# Fitting a nanobody to an alphaproteobacterial heat-shock protein

The nanobody covers a patch of short strands and adjoining loops on a heat-shock protein from Alphaproteobacteria. Positively charged arginines lie there beside nonpolar leucines and valines.

Target sequence, possibly one domain of the protein: MAEAEDRDWQRLDKWLWCARVAKTRADCARLIEAGRLRLNRQPVEKAHARLRPGDVITLALGGPNGVLKVWRILALAERRGPAPEARSLYEDLSAPPSAPPRDPAGD

Starting nanobody: QVQLVESGGGMVQPGGSLRLSCAASGFTDRNYFMSWVRRAPGKGPEWVSDIFMLTGLTWYADSVKGRFTISRDNAKNTLYLQMNSLKPEDTALYYCARESPSTLGEYSHWGQGTQVTVSS

Residues are numbered sequentially along each chain, rather than by an antibody scheme. Every structure and binding outcome here comes from computation, not experiment.

All three binding loops of the starting nanobody meet the target. In CDR1, Asn31 and Phe33 sit against target Leu68. In CDR2, Asp50 and Trp59 engage target Arg41, as does framework Trp47, while Phe52 and Leu57 reach target Val70 and Leu93, respectively. In CDR3, Glu99 and Leu104 meet target Arg38, and Ser102 contacts a nearby target loop.

All changes are in the binder. Each variant is built from and compared with the parent sequence, meaning the best design so far.

## 1. N31H+F33I+L57N

N31H+F33I+L57N is predicted to diminish binding sharply. In the parent sequence, Asn31 hydrogen-bonds to the backbone of target Leu68, Phe33 rests against target Thr58, Leu68 and Val70, and Leu57 meets target Leu93. The variant has no reliable placement on the target, so its contacts are unknown. Losing an aromatic ring and a nonpolar contact may contribute, but the changes cannot be separated.

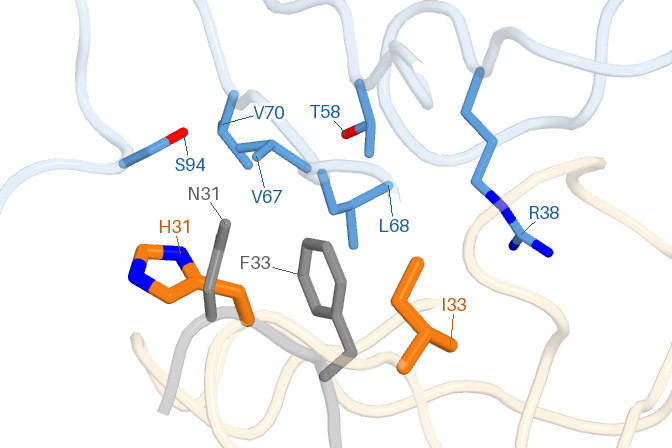
F33I and N31H near target Thr58, Leu68 and Val70, with old side chains gray, new ones orange and target residues blue. Each close-up shows one of several predicted models, with close polar atoms joined by dashes; the description keeps to bonds found in a majority of the models.

## 2. Y32N+E99R+P101M

With Y32N+E99R+P101M, predicted binding diminishes, and the complex becomes uncertain. Binder Tyr32 and Pro101 only graze the target, whereas Glu99 forms a salt bridge with target Arg38. An arginine there would replace attraction with repulsion, a plausible cause, although the other changes could also reshape their loops.

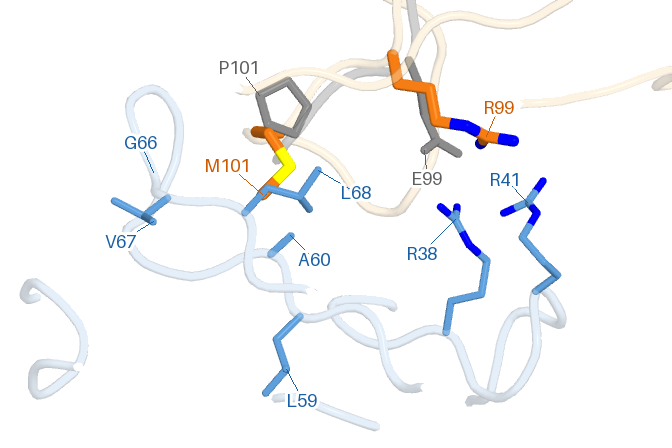
E99R and P101M, overlaid on the parent pose, near target Arg38, Ala60 and Leu68.

## 3. D50A+F52I+L57Y

D50A+F52I+L57Y is expected to diminish binding greatly. Within CDR2, alanine removes the charge that pairs Asp50 with target Arg41, isoleucine replaces the ring against target Val70 and Ser94, and tyrosine adds bulk beside target Leu93. Any of these could explain why no dependable complex emerges.

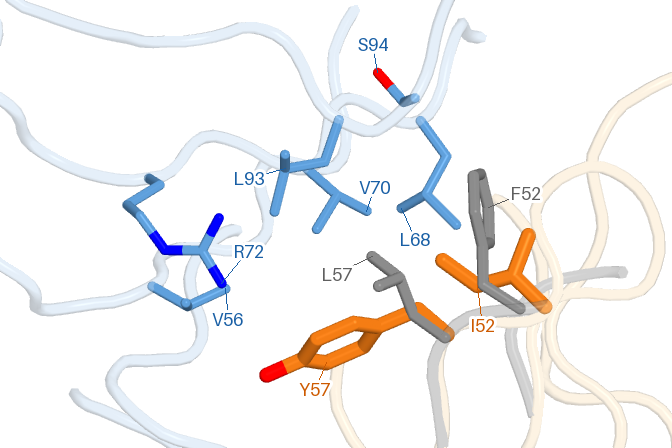
L57Y and F52I on the parent pose, beside target Val70, Leu93 and Ser94.

## 4. N31M+F33L+P101R

Predicted binding diminishes steeply with N31M+F33L+P101R. The methionine side chain cannot donate the hydrogen bond that asparagine can offer target Leu68, and leucine lacks the flat face of binder Phe33. Arginine also replaces a rigid proline in CDR3, bringing positive charge toward an arginine-rich surface. These explanations remain inferences, since the variant's position is unresolved.

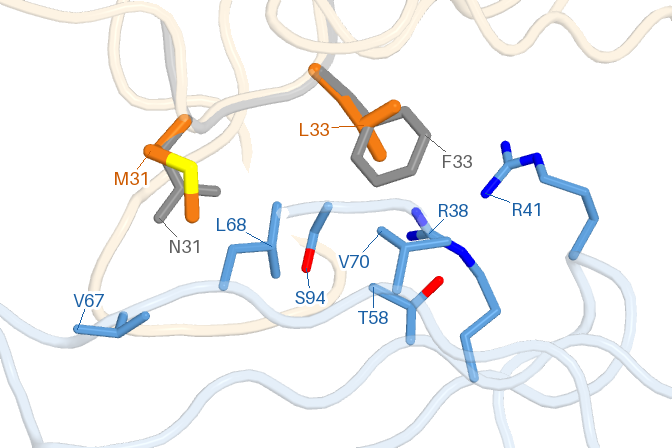
F33L and N31M on the parent pose, with target Thr58, Leu68 and Val70.

## 5. L104T

L104T alone is predicted to diminish binding severely. In the parent sequence, this CDR3 leucine nestles among target Leu37, Arg38, Thr58 and Ala60. Threonine is shorter and more polar, and the variant finds no convincing fit. The site probably needs a longer nonpolar side chain to fill it.

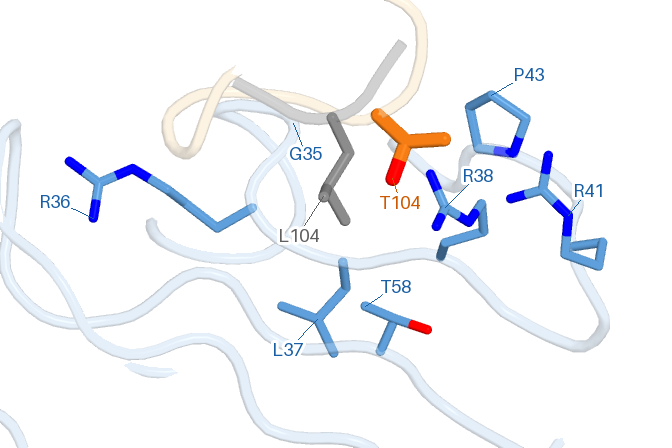
L104T on the parent pose, among target Leu37, Arg38 and Thr58.

## 6. L54D

L54D greatly diminishes predicted binding. Binder Leu54, in CDR2, only brushes target Ser94, Ala95 and Pro96, yet the aspartate variant cannot be placed reliably. Such light contacts do not explain so large a loss, though partly shielding a new charge from water may be costly.

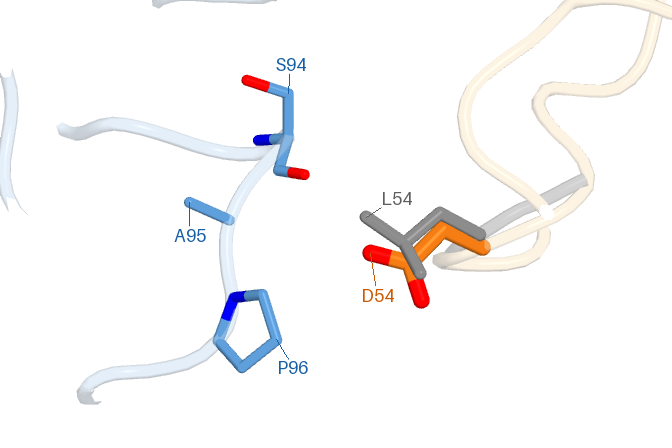
L54D on the parent pose, next to target Ser94, Ala95 and Pro96.

## 7. F33Q+F52E+L104H

F33Q+F52E+L104H is predicted to diminish binding heavily. Each loop trades a hydrophobic side chain for a polar or charged one, where the parent sequence covers target Leu68, Val70 and Leu37. No trustworthy arrangement results. Polar groups probably gain too little from these surfaces to repay the cost of leaving water.

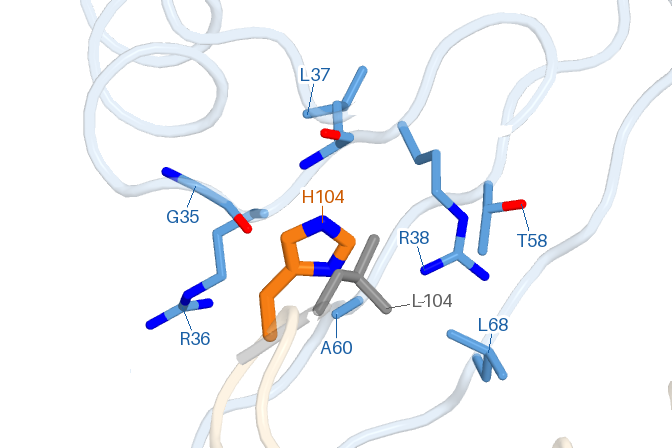
L104H on the parent pose, near target Leu37, Arg38, Thr58 and Ala60.

## 8. N31D+W59S+S102N

For N31D+W59S+S102N, modelled binding is much diminished, with no settled orientation. Serine cannot cover the area that binder Trp59 presents to target Arg41 and Val56. The other changes may disturb hydrogen bonds to the target backbone, from binder Asn31 to Leu68 and from binder Ser102 to Gly63 and Pro64. Such bonds are sensitive to distance and direction.

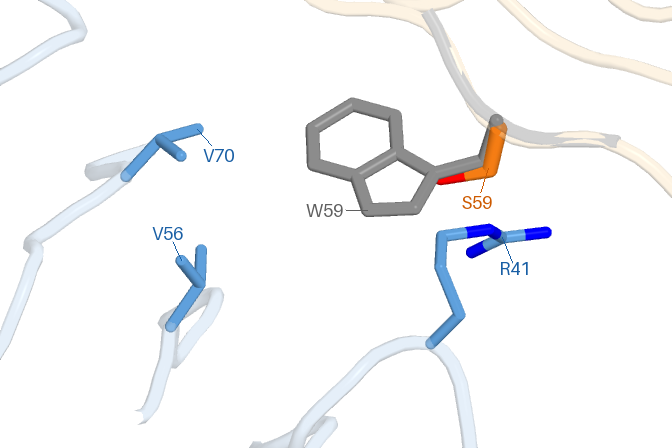
W59S on the parent pose, facing target Arg41, Val56 and Val70.

## 9. F33Y+F52R+P101A

F33Y+F52R+P101A is expected to diminish binding sharply. Binder position 33 keeps its ring, position 52 gains a charge beside target Val70, and CDR3 loses a proline. Arginine seems poorly matched to that valine, but without a credible complex or separate tests, no single change can take the blame.

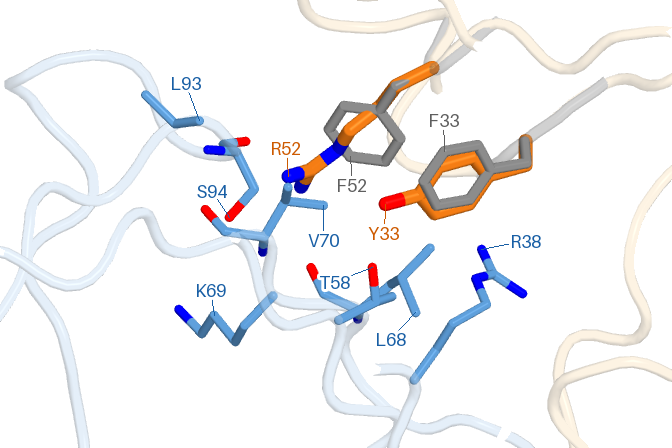
F33Y and F52R on the parent pose, near target Thr58, Leu68, Val70 and Ser94.

## 10. N31L+D50S+L104F

Combining N31L+D50S+L104F strongly diminishes computed binding. The binder gives up the side chains that hydrogen-bond to target Leu68 and form a salt bridge with target Arg41. Phenylalanine keeps position 104 hydrophobic but may fit awkwardly between target Leu37 and Ala60. The model is too uncertain to show whether it does.

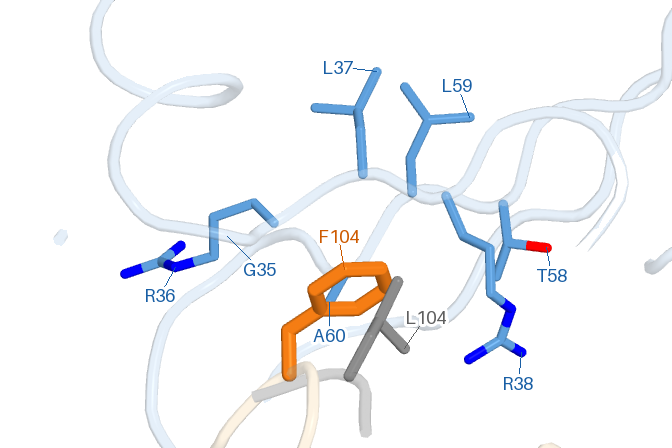
L104F on the parent pose, among target Leu37, Arg38, Thr58 and Ala60.

## 11. F52Y

F52Y is predicted to boost binding greatly. Binder Tyr52 lies against target Val70 and Ser94, just as phenylalanine does, so its contacts alone do not explain the gain. A ring tipped with a hydroxyl may suit this boundary between nonpolar and polar surface, although no new hydrogen bond is identified.

F52Y is carried forward. In the new parent sequence, binder Pro101 rests more firmly on target Leu68, Phe33 also reaches target Arg41, and Leu57 only skims target Arg72 and Leu93.

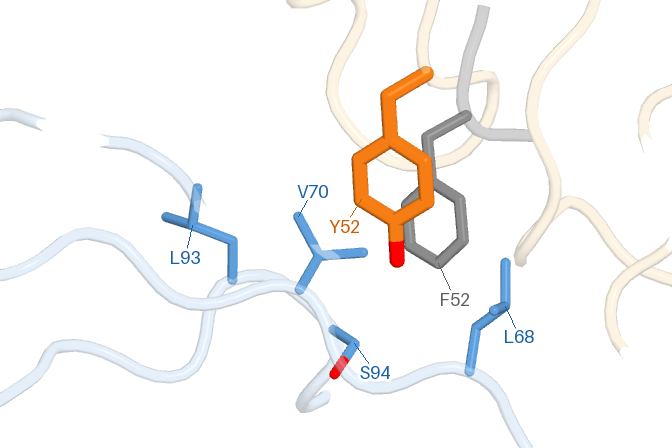
F52Y beside target Leu68, Val70, Leu93 and Ser94.

## 12. N31V+L57D+P101L

With N31V+L57D+P101L, predicted binding diminishes drastically, and no clear placement remains. Valine has no side-chain group to hydrogen-bond with target Leu68, and leucine replaces the proline resting on that same residue. Aspartate meanwhile brings charge near target Leu93. Disturbance around target Leu68 is one plausible cause.

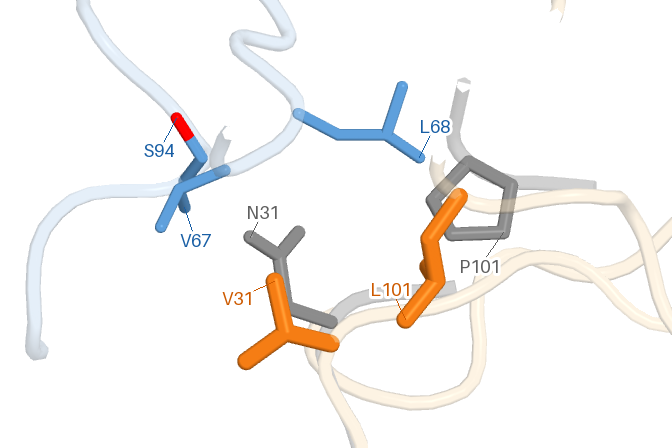
N31V and P101L on the parent pose, near target Val67, Leu68 and Ser94.

## 13. G105W

G105W is predicted to diminish binding severely. Binder Gly105, in CDR3, makes only glancing contact with target Arg38, and the tryptophan variant has no dependable bound structure. With the neighbors it has in this parent sequence, the loop may struggle to accommodate a large ring or the loss of glycine's flexibility.

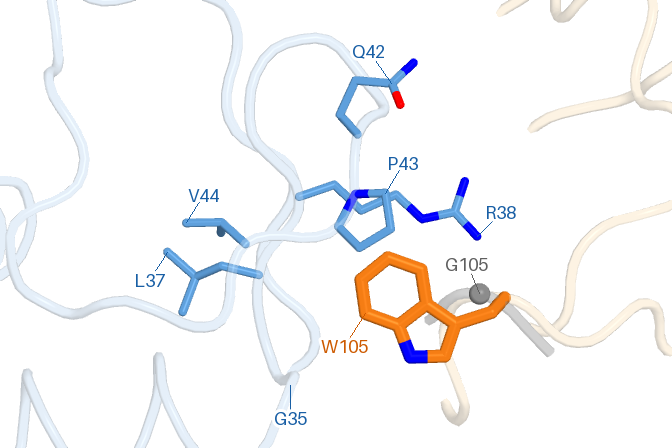
G105W near target Arg38, Gln42 and Pro43.

## 14. Y32I+P101A+L104M

Y32I+P101A+L104M diminishes predicted binding. Binder Ile32 loses tyrosine's faint contact with target Leu68, and Ala101 only grazes that leucine where proline sat against it. Met104 keeps the partners of Leu104 and adds target Arg36 and Leu59. Its wider reach may fail to offset the looser fit at target Leu68, or methionine's flexibility may carry its own cost. Touching more residues does not guarantee a better design.

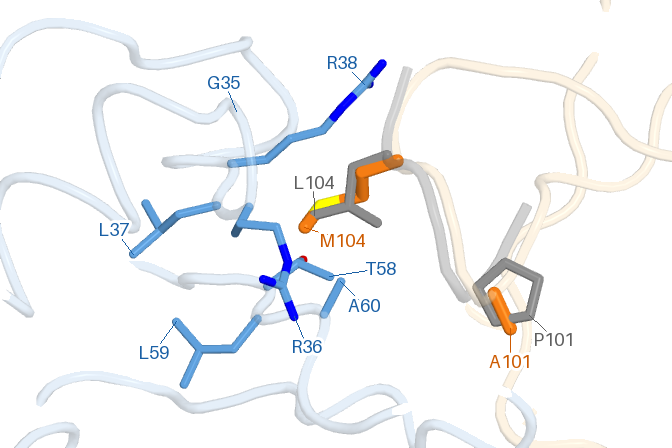
L104M and P101A with target Arg36, Leu37, Arg38, Thr58, Leu59 and Ala60.

## 15. N31L+F33H+P101A

Binding is predicted to diminish steeply with N31L+F33H+P101A. All three original side chains contact target Leu68. Their replacements remove a hydrogen-bonding amide, make the ring smaller and more polar, and trim away the proline. Together they probably weaken the hold on that leucine, though the new contacts cannot be established.

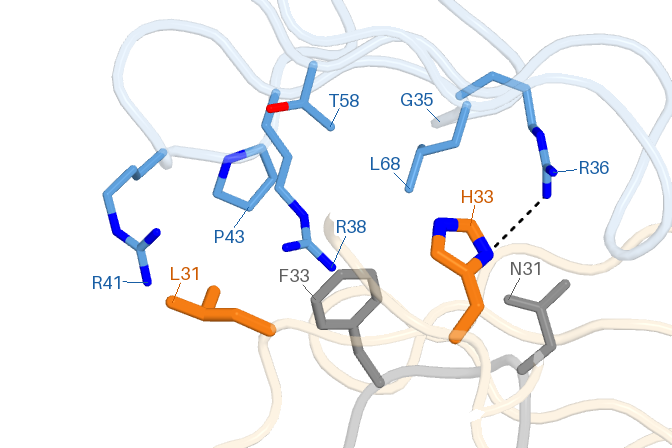
F33H and N31L with target Arg38, Arg41, Thr58 and Leu68.

## 16. F33N+Y52L+L57D

F33N+Y52L+L57D is expected to diminish binding greatly. The binder loses both rings that meet target Val70 and gains a charge near target Leu93. Although target Arg72 is a conceivable partner for the aspartate, no reliable complex appears. Reduced aromatic coverage is a reasonable explanation.

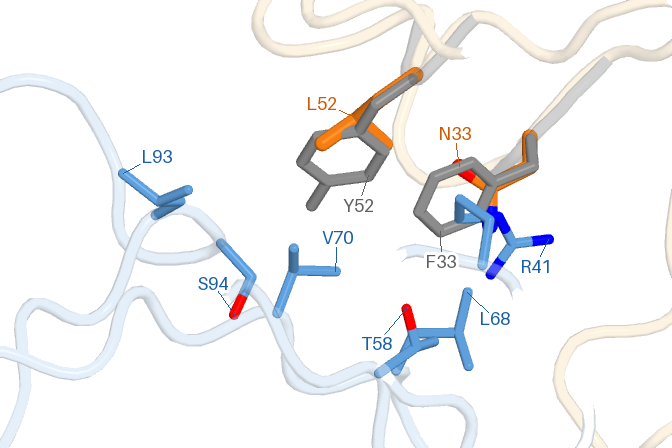
F33N and Y52L on the parent pose, around target Thr58, Leu68, Val70 and Ser94.

## 17. F33Y+T103V+G105W

F33Y+T103V+G105W is predicted to boost binding. Binder Tyr33 stays against target Thr58 and Leu68, trades target Arg41 and Val70 for Arg38, and adds a hydrogen bond to Thr58. Binder Trp105 spreads across target Arg38, Arg41, Gln42 and Pro43, where a broad ring suits the flat arginine groups and the proline. Position 103 makes no lasting contact before or after. Elsewhere, binder Asp50 gains a salt bridge to target Arg38, Leu57 settles on target Val56, and Leu104 exchanges target Thr58 for Arg36.

G105W alone greatly diminishes predicted binding in variant 13, so its effect depends on context. Tyr33, Val103 or both may help the loop accommodate it. All three changes are carried forward.

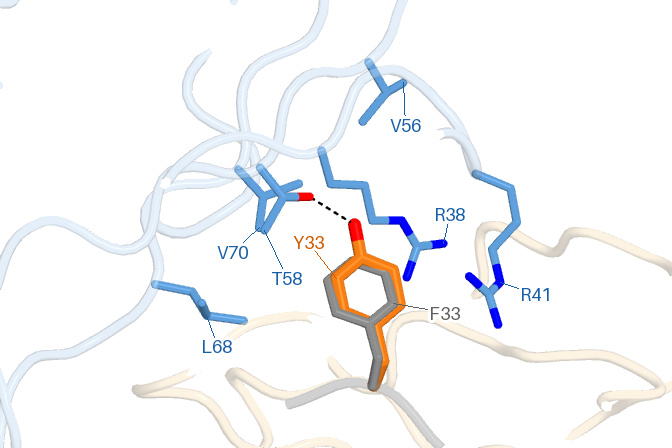
F33Y among target Arg38, Arg41, Thr58 and Leu68.

## 18. L57Q

L57Q sharply diminishes predicted binding. In the parent sequence, binder Leu57 now lies against target Val56, while the glutamine variant has no well-defined position on the target. A polar amide is probably a poor substitute in this hydrophobic pairing, and leucine stays.

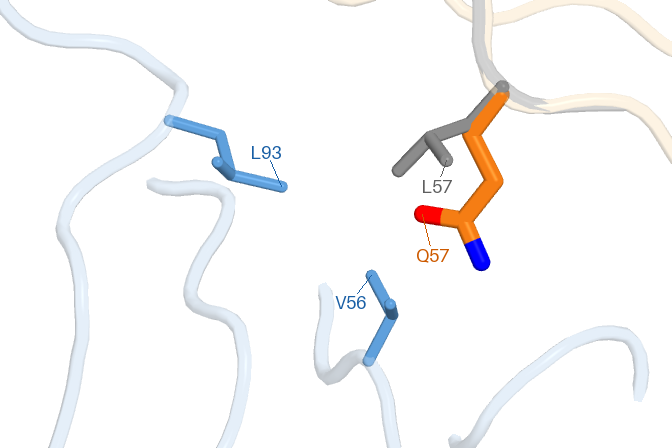
L57Q on the parent pose, beside target Val56 and Leu93.

## What this target wants from a binder

The best design is variant 17, which carries F33Y+F52Y+T103V+G105W and is predicted to bind far better than the starting nanobody.

Final sequence: QVQLVESGGGMVQPGGSLRLSCAASGFTDRNYYMSWVRRAPGKGPEWVSDIYMLTGLTWYADSVKGRFTISRDNAKNTLYLQMNSLKPEDTALYYCARESPSVLWEYSHWGQGTQVTVSS

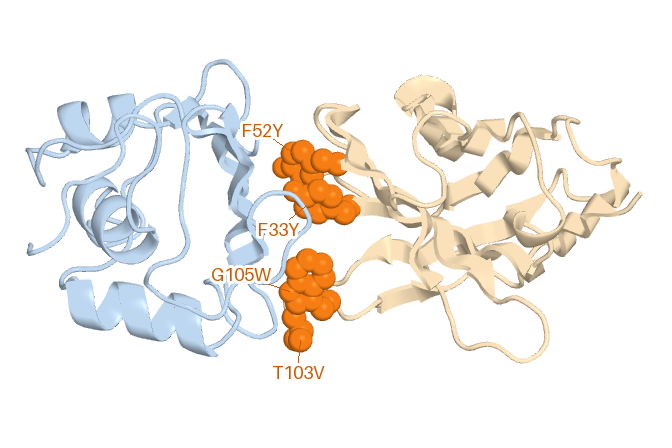
The whole final complex, with the target pale blue, the binder pale orange and side chains that differ from the start as orange spheres.

The predictions favor surrounding target Arg38 and Arg41 with acids and aromatic rings. Binder Asp50 forms salt bridges with both, Glu99 pairs with Arg38, and Trp47, Trp59 and Trp105 lie against one or both arginines. Trp105 is favored only in the company of Tyr33 and Val103.

They also favor tyrosines where nonpolar and polar surfaces meet. Binder Tyr52, the only change that helps in isolation, ends against target Val70 and Leu93, while Tyr33 covers target Leu68 and hydrogen-bonds to Thr58. Binder positions 54, 57 and 104 favor leucine, since a lone polar or charged replacement at each greatly diminishes predicted binding. Keeping binder Asn31 and Pro101 near target Leu68 also looks sensible, though they are tested only in combinations.

The predictions argue against removing the acids, exchanging interface rings for smaller or charged side chains, making those leucines polar, and adding bulk to CDR3 without regard to its neighbors.